# Designing a minibinder against a sigma-70 family RNA polymerase sigma factor

Target, a sigma-70 family RNA polymerase sigma factor: MEIKEIIEKAKKNDQSAFNALLDFFWNDVYGFQLKRTENENDAEDIAIQTFSKAFDKIGTYNETYEFKTWLITISKNIHIDLVRKRKSSIQNRPNQSNDDHFHDIIDESPSPEDKLITEQNLAKLLRDIKKLKPHYQEVINLRYFQELTYKEISEELNEPINNVKVKLLRAKKLLAEIIIK

Starting binder: EEEEEEDDEEELERLLRKDPVIERRFRRRFERLIEALGAGGAGVKFIARIFFLEMLAYVLAIAIKEEEEEQ

In silico complex, binder last:
Amino acid sequence: MEIKEIIEKAKKNDQSAFNALLDFFWNDVYGFQLKRTENENDAEDIAIQTFSKAFDKIGTYNETYEFKTWLITISKNIHIDLVRKRKSSIQNRPNQSNDDHFHDIIDESPSPEDKLITEQNLAKLLRDIKKLKPHYQEVINLRYFQELTYKEISEELNEPINNVKVKLLRAKKLLAEIIIK
Amino acid sequence: EEEEEEDDEEELERLLRKDPVIERRFRRRFERLIEALGAGGAGVKFIARIFFLEMLAYVLAIAIKEEEEEQ
């Protein structure tokens, strides 16, 4: 399916199209912002906000630009806004007894909880889903991204409801095993 | 009595109550997402679904690991 067709479906709020666009362009946006921010959490937050905003505003996408370029432009603006919010928050605090040190955030070693949070991100989840066999990816998409009921999935795939339930349970367990490694 | 199959949302809530570290992690990120969601467009709703799946899969992964250690 061509990217142009997927974008047209996304303009109609097709959730499968949103998934396809996120899947195709996530590494482009995340990788770009990871280089700029040098911070995995910031890059993930910017990428999440980029896709959220892009999908909300996809009707304004100008096809004279490549879709990747449009996403990157949105991500740059979100990064600028993040930087401004951080400066504004510091400058708007009236407590002058704060001794802001340039190295506040540098010297903290990651706790076990911080390491879990860092390793658990949307980019990794999307990549882990892609490691599943196609029929497991399909049921995950139908159930969680398109929010179909088991009955609706049964009708879509022309499979008995019990087969859908078993396949989805299997897909979740396999995904969980990939997440653990 | 409790032989009915839980749906994914009920299973997730039950498992999260058992693990405060995981609940805190996802609650913190979920609250940030909810604040950004405000009026909630289609893109924002789509991102919330990904967060839900991430939470469910991660909690299930921990439950599988605990089951293996008990054997």
């Amino acid at each position: 399916m061509e990217i142009k067709e997927i974008i047209e479906k996304a303009k109609k709020n097709d959730q499968s199209a949103f998934n396809a666009l996120l899947d195709f362009f996530w590494n482009d946006v995340y990788g770009f912002q990871l280089k700029r921010t040098e911070n995995e959490n910031d890059a993930e937050d910017i990428a999440i906000q980029t896709f959220s905003k892009a999908f909300d505003k996809i009707g304004t996408y100008n096809e004279t630009y490549e879709f990747k370029t449009w996403l990157i432009t949105i991500s740059k603006n979100i990064h600028i806004d993040l930087v401004r919010k951080r400066k504004s928050s510091i400058q708007n605090r009236p407590n002058q007894s704060n001794d802001d040190h340039f190295h506040d955030i540098i010297d903290e070693s990651p706790s076990p909880e911080d390491k879990l949070i860092t390793e658990q991100n949307l980019a990794k989840l999307l990549r882990d889903i892609k490691k599943l066999k196609p029929h497991y990816q399909e049921v995950i998409n139908l159930r969680y991204f398109q929010e179909l009921t088991y009955k609706e999935i049964s009708e879509e795939l022309n499979e008995p409801i019990n087969n859908v339930k078993v396949k989805l349970l299997r897909a979740k367990k396999l995904l969980a095993e990939i997440i653990i490694k | 009595e409790e032989e009915e199959e839980e749906d994914d949302e009920e299973e997730l809530e039950r498992l999260l109550r058992k693990d405060p570290v995981i609940e805190r992690r996802f609650r913190r990120r979920f609250e940030r997402l909810i604040e950004a969601l405000g009026a909630g467009g289609a893109g924002v709703k789509f991102i919330a679904r990904i967060f839900f799946l991430e939470m469910l899969a991660y909690v299930l992964a921990i439950a599988i690991k605990e089951e293996e250690e008990e054997q």

All structures and outcomes here are computed, not measured: each effect comes from comparing predicted interfaces.

## Step 1: F26Q, V44L, I50F, L56E

Should these replacements be made in the starting binder, our first reference, predicted recognition of the target deteriorates. In the reference, F26 on helix 2 rests against target Q120. On helix 3, V44 grazes target S52 and D56, I50 meets target L122 and F145, and L56 lies against target Y144. The variant cannot be placed reliably. Crowding by F50 or a charge against Y144 could be responsible, and the reference stays.

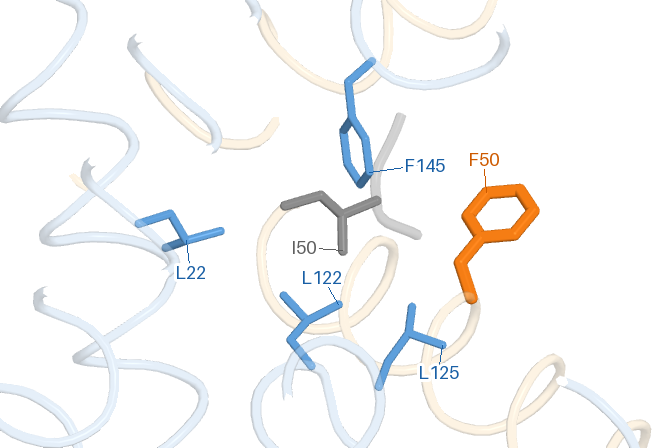
I50F overlaid on the reference pose near target L22, L122, L125 and F145, with the old side chain gray, the new one orange and target residues blue. In every panel, a dashed line is a polar contact in that particular model; the discussion ignores those that don't recur across predictions.

## Step 2: G41W, A42N, I50H, A61P

These replacements are predicted to make the binder hold the target less well. All lie in helix 3, where G41 skims target D56 and A42 hydrogen-bonds to it through the backbone while touching target N13 and F18. Binder A61 sits against target A176 and I180. No trustworthy pose emerges. Proline disrupts helices and histidine brings polarity to the greasy site of I50, but neither is tested alone. The reference stands.

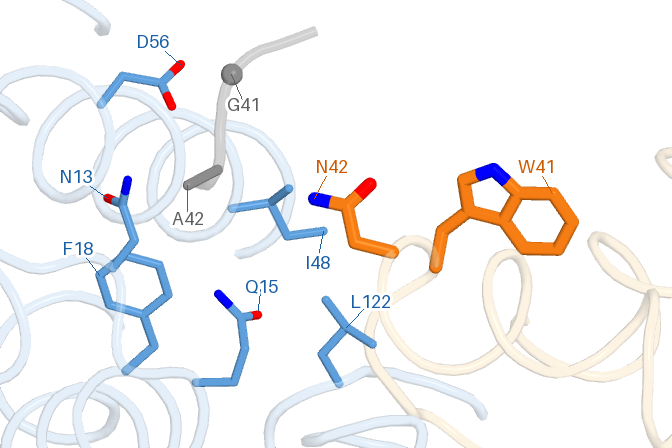
A42N and G41W overlaid on the reference pose near target N13, F18 and D56.

## Step 3: E5N, F46L, R49M, E54L

With these replacements, modelled binding weakens. Loop residue E5 only brushes target K165, but the helix 3 residues do more. F46 nestles among target F18, N19, L22, F55 and F145. R49 hydrogen-bonds to target Q15 and forms a salt bridge with target E147, while E54 bonds to the backbone of target N121. Leucine and methionine cannot supply those polar links, which may help explain the uncertain placement. The variant is dropped.

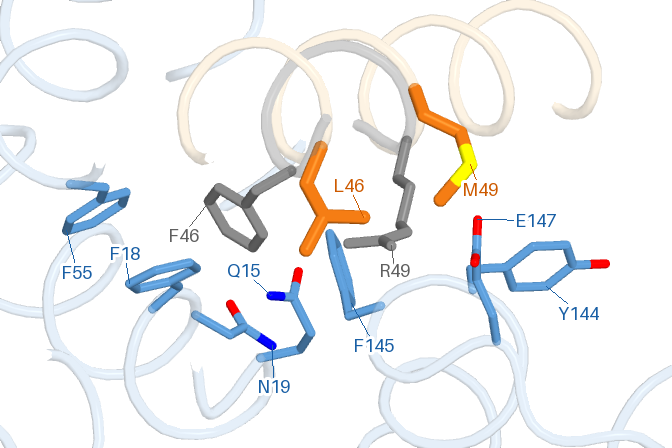
F46L and R49M overlaid on the reference pose near target F18, F55, F145 and E147.

## Step 4: G43I

For this binder, G43I is expected to hinder binding. G43, near the start of helix 3, hydrogen-bonds to target D56 through its backbone. With isoleucine, the model finds no convincing arrangement. Since this is the only change, we can infer that the close approach to D56 probably leaves no room for a branched side chain. Glycine stays.

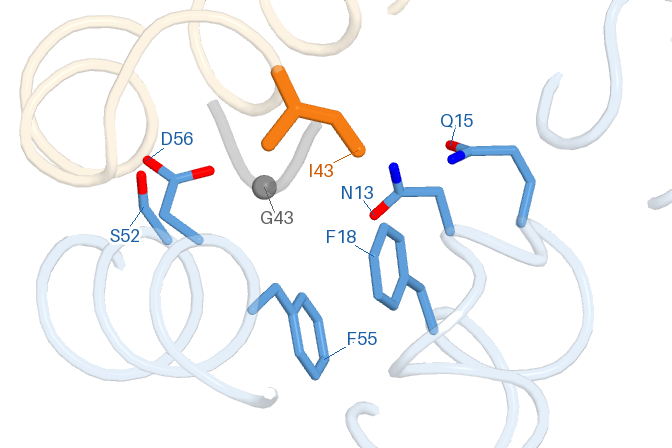
G43I overlaid on the reference pose near target S52, F55 and D56.

## Step 5: A61G

Bearing A61G, the binder is predicted to bind the target more strongly. Alanine, late in helix 3, presses against target A176 and I180, whereas glycine hardly reaches them. Binder Y58 gains contact with target I180, but F26 leaves target Q120, R49 draws back from target Q15, and E54 loses its backbone partner at target N121. Removing the methyl group may let the helix settle differently, though the contacts do not clearly explain the gain. This becomes the reference.

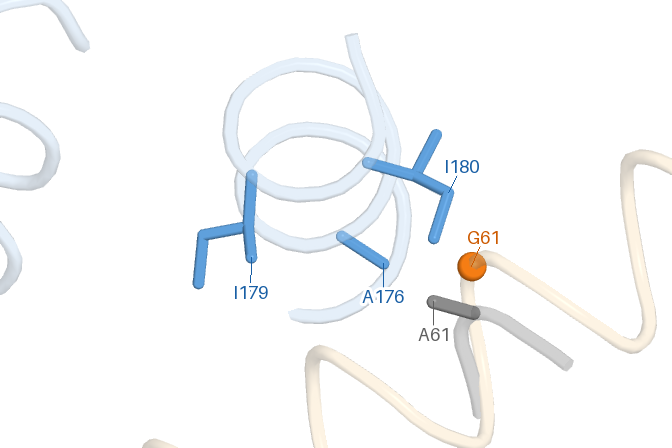
A61G beside target A176, I179 and I180.

## Step 6: G43K, V44M

The predicted affinity of the G43K, V44M variant falls sharply. Long side chains replace short ones where helix 3 approaches target S52 and D56, and no dependable pose results. Lysine might in principle pair with D56, but step 4 suggests that space is scarce here. Methionine may share the blame, and neither is kept.

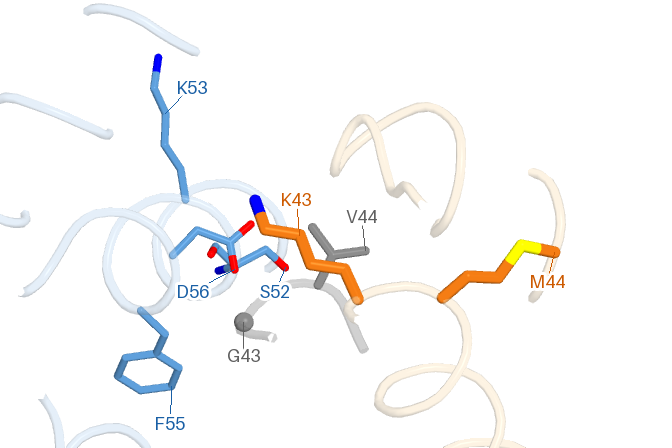
G43K and V44M overlaid on the reference pose near target S52, F55 and D56.

## Step 7: R49K, A57P

Should R49K and A57P be made, computed recognition deteriorates greatly. In the reference, R49 pairs with target E147 and A57 lies against target L175. The variant's position is unresolved. Lysine preserves the charge, whereas proline removes a backbone hydrogen-bond donor in the middle of helix 3, making it the likelier culprit. The reference is unchanged.

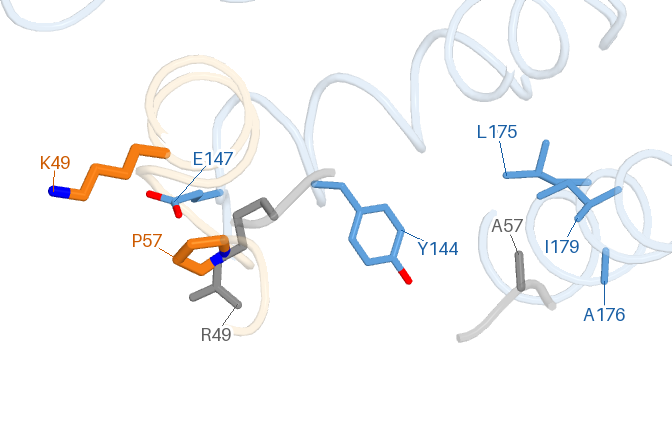
R49K and A57P overlaid on the reference pose near target E147 and L175.

## Step 8: E54Q

E54Q makes the binder a better partner for the target in the prediction. In the current reference, this helix 3 glutamate sits only loosely by target Q120, N121, L122 and L125. Glutamine hydrogen-bonds to the backbone of Q120 and N121 and rests against Q120 and L125. Its amide can donate to backbone carbonyls, as a carboxylate cannot, and is probably easier to bury beside leucine. Q54 is carried forward.

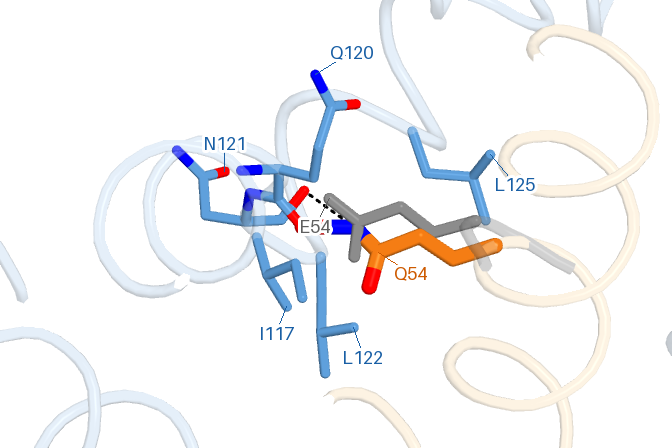
E54Q beside target Q120, N121, L122 and L125.

## Step 9: E3W, Y58F, G61M, I64Y

With these replacements, predicted binding weakens markedly. Loop residue E3 gives up the charge that pairs with target K165. On helix 3, Y58 loses its hydroxyl amid target L116, Q120, I179 and I180, while positions 61 and 64 grow beside target A176 and K173, respectively. Crowding is plausible, but without a reliable pose the cause stays open. The reference holds.

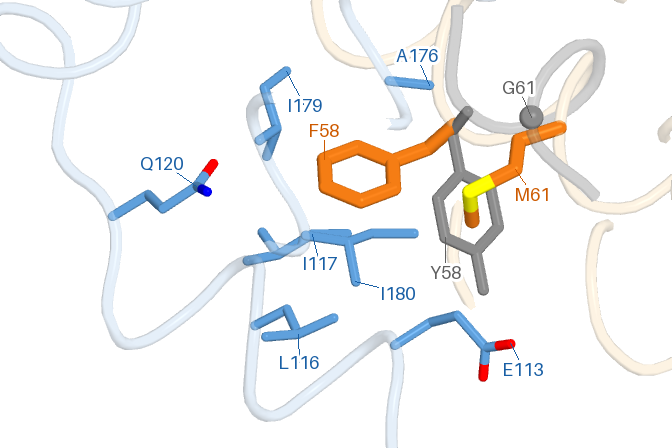
Y58F and G61M near target L116, Q120, A176, I179 and I180.

## Step 10: E5D, Q54N, A57R, I62V

For this binder, these replacements greatly hinder modelled binding. Shortening the side chains may put target Y150 and K165 beyond the reach of position 5, the target backbone beyond that of position 54, and target I180 beyond that of position 62. Arginine meanwhile brings bulk and charge to alanine's place against target L175. The complex is too uncertain to separate these effects, and none is adopted.

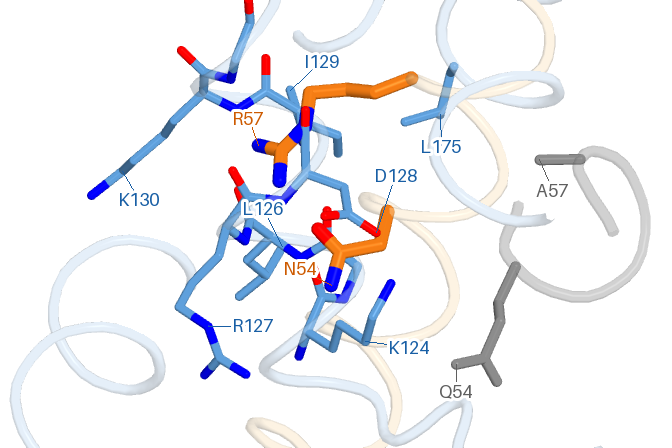
Q54N and A57R overlaid on the reference pose near target L125, I129 and L175.

## Step 11: R25S, L56K

Bearing R25S and L56K, the binder is expected to bind far less strongly. R25 on helix 2 lies along target E113 and I117, and L56 covers target Y144. The variant has no well-defined pose. As in step 1, a charge replaces L56, hinting that this site prefers a hydrophobic group, though both tests include other changes. We keep the reference.

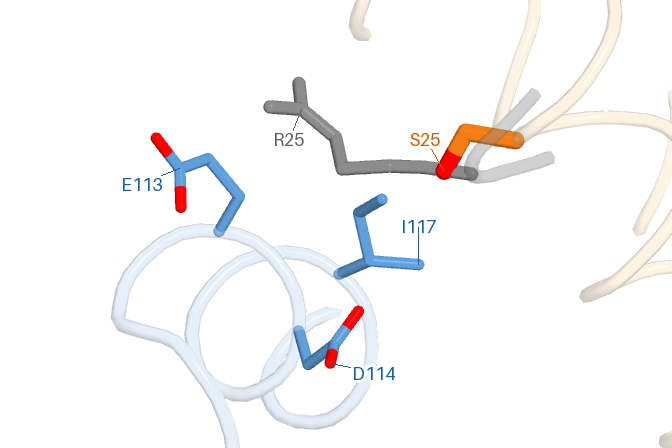
R25S overlaid on the reference pose near target E113, D114 and I117.

## Step 12: E35R, A36L, K45R, R49K

This variant's predicted affinity increases. On helix 2, position 35 makes no lasting contact either way, but L36 reaches target D45 as well as the Q49 that alanine touches. Binder R32 also gains a salt bridge to target D45. On helix 3, R45 pairs with target E147, which K45 does not steadily do. K49 preserves the links to target Q15 and E147 and adds a hydrogen bond to the backbone of target F145.

Better charge pairing may outweigh the lost contact between binder Y58 and target Q120. Lysine is evidently tolerated at 49, which strengthens the case against proline in step 7. All these replacements enter the reference.

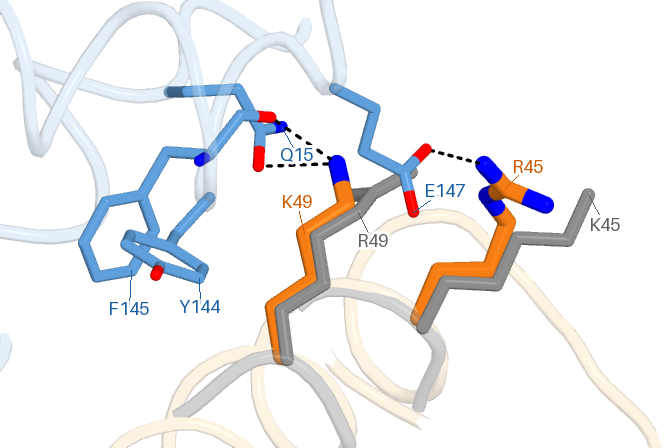
R49K and K45R beside target Q15, F145 and E147.

## Step 13: A42E, V44A

Should A42E and V44A be made, modelled recognition improves. At the start of helix 3, E42 retains alanine's contact with target N13 and its backbone bond to target D56, but leaves target F18. Where V44 only skims the surface, A44 forms a backbone hydrogen bond to target S52. Binder I50 also reaches target L125, while R32 lies less snugly on target D45. A smaller residue 44 may permit a closer approach, although its effect is not isolated. Both are kept.

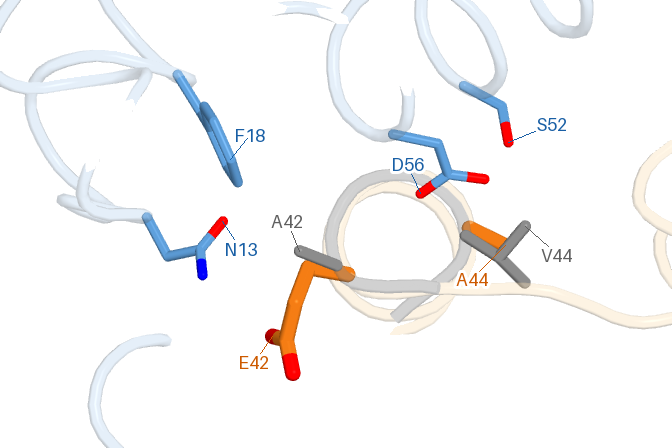
A42E and V44A beside target N13, F18, S52 and D56.

## Step 14: R25E, I50M

Together, R25E and I50M are predicted to make the binder grip the target better. Position 25 exchanges a salt bridge with target D114 for a nearby like charge, which looks unfavorable. M50, however, retains isoleucine's contacts with target L122, L125, L126 and F145 and extends to target L22. Binder Q54 also gains target L122. Flexible methionine plausibly fills this hydrophobic pocket well enough to offset the repulsion. The pair joins the reference.

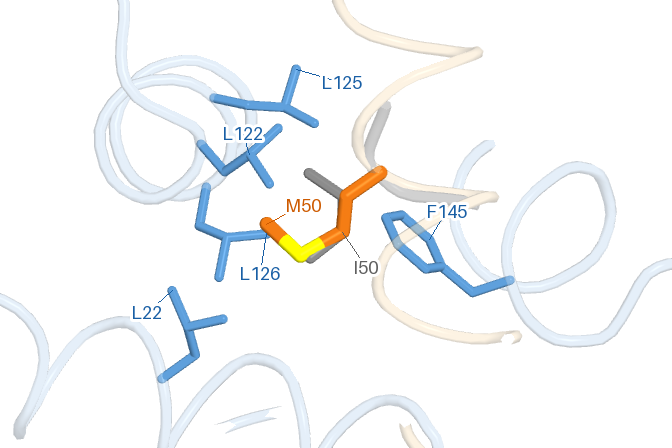
I50M among target L22, L122, L125, L126 and F145.

## Step 15: E25Y, R28Y, L36H, G61M

With these replacements, computed binding weakens greatly. On helix 2, Y25 removes the like charge and meets target I117, and H36 adds a hydrogen bond to target Q49. However, Y28 forfeits arginine's salt bridge to target D114. M61 fills the space by target A176 and I180, while binder M50 and Q54 lose target L125 and R29 loses its packing against target I117. Bulk at 61 may lever helix 3 away, consistent with steps 5 and 9, but the lost salt bridge could also matter. The reference stays.

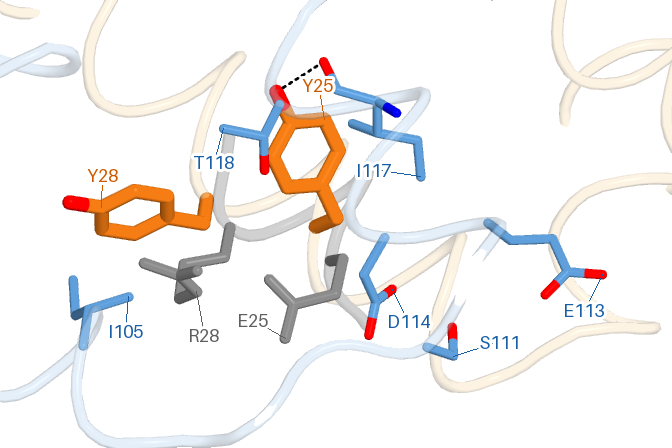
E25Y and R28Y near target E113, D114 and I117.

## Step 16: D7S, I47L, A48F, L60I

For this binder, these replacements help predicted binding. Loop position 7 and helix 3 position 48 have no consistent target contact before or after, and I60 meets target K172 and A176 just as leucine does. L47 touches target I48 in addition to S52. Binder L37 also reaches target I48, L36 gains a backbone bond to target Q49, and E68 no longer sits close to the like charge of target E177. Tighter hydrophobic packing around I48 is a plausible explanation, and the whole set is carried forward.

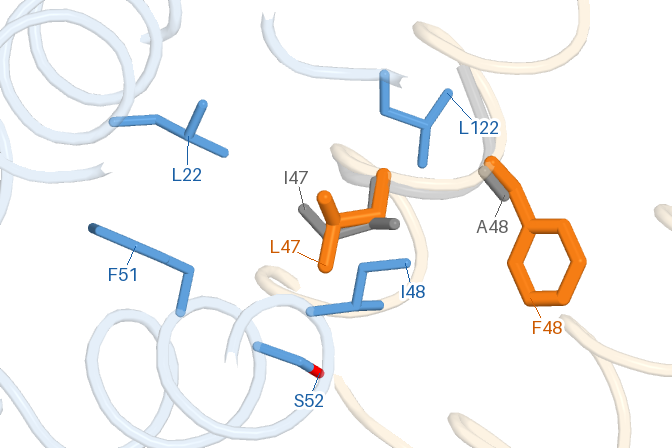
I47L and A48F near target L22, I48, F51 and S52.

## Step 17: E11R, R45Q

Bearing E11R and R45Q, the binder is predicted to bind much less strongly. E11 on helix 1 pairs with target K172, whereas arginine merely grazes target K130. Neutral Q45 loses the salt bridge to target E147. The pose shifts: binder F46 and L47 find new neighbors, but R29, L36 and A44 lose hydrogen bonds. The charge pairs probably help hold the binder in register, and the reference retains them.

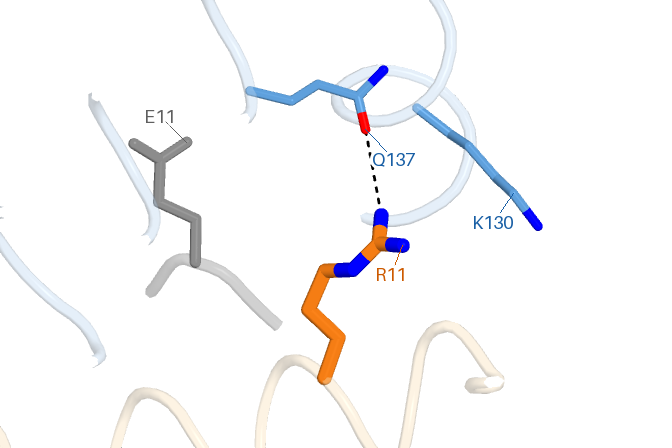
E11R near target K130 and Q137, with the reference binder overlaid on the new pose.

## Step 18: F46W, M50R

The F46W, M50R variant's modelled affinity drops steeply. W46 gains target Q15 and L22 but loses target F145. R50 loses target L22 and L125 and brings a charge among target L122, L126 and F145. Binder K49 and R29 also lose hydrogen bonds. Burying arginine is probably costly, and the larger ring may displace its neighbors. Neither is kept.

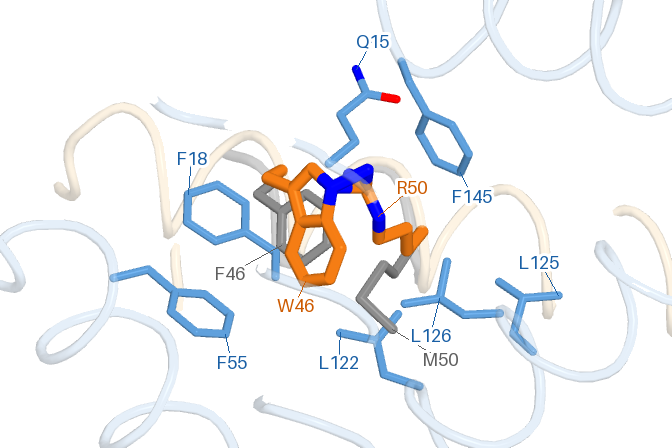
F46W and M50R among target F18, F55, L122, L125 and F145.

## The final design

The best design is the reference from step 16, combining the replacements of steps 5, 8, 12, 13, 14 and 16. Its interface is confidently modelled, and it is predicted to bind far better than the starting binder.

Final sequence: EEEEEESDEEELERLLRKDPVIEREFRRRFERLIRLLGAGGEGARFLFKMFFLQMLAYVIGIAIKEEEEEQ

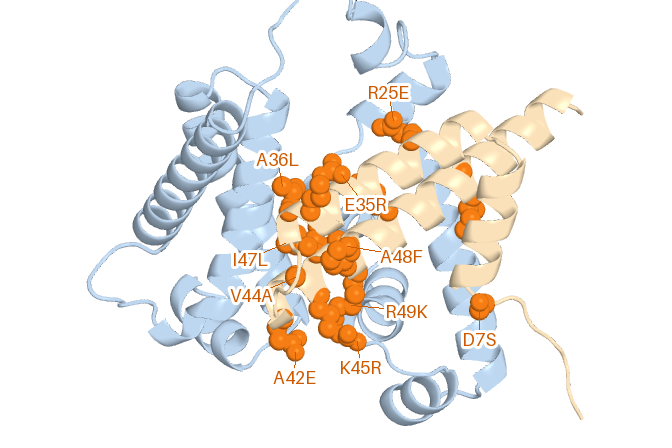
The whole final complex, with the target pale blue, the binder pale orange and side chains that differ from the start as orange spheres.

## What this target wants from a binder

The predictions favor a hydrophobic face on binder helix 3. F46 meets target F18, F55 and F145, and flexible M50 fills the pocket of target L22, L122, L125 and L126. Binder L53 and L56 cover target Y144, and Y58 lies by target L116, I179 and I180. Leucines at 36, 37 and 47 gather around target I48.

Close approaches favor small residues: binder G43 and A44 by target D56 and S52, A57 by target L175, and G61 by target A176 and I180. Position 54 favors a neutral amide that reaches the target backbone near N121. Around this core, the predictions favor complementary charges, with binder D8 and E11 facing target K172, R32 facing target D45, and R45 and K49 facing target E147.

They disfavor bulk at 43 and, less certainly, at 61, along with proline in helix 3, charge at 50 or 56, and loss of the salt bridges at 11 and 45. Only G43I, A61G and E54Q are tested alone, so the other preferences are inferences from combined replacements and modelled contacts.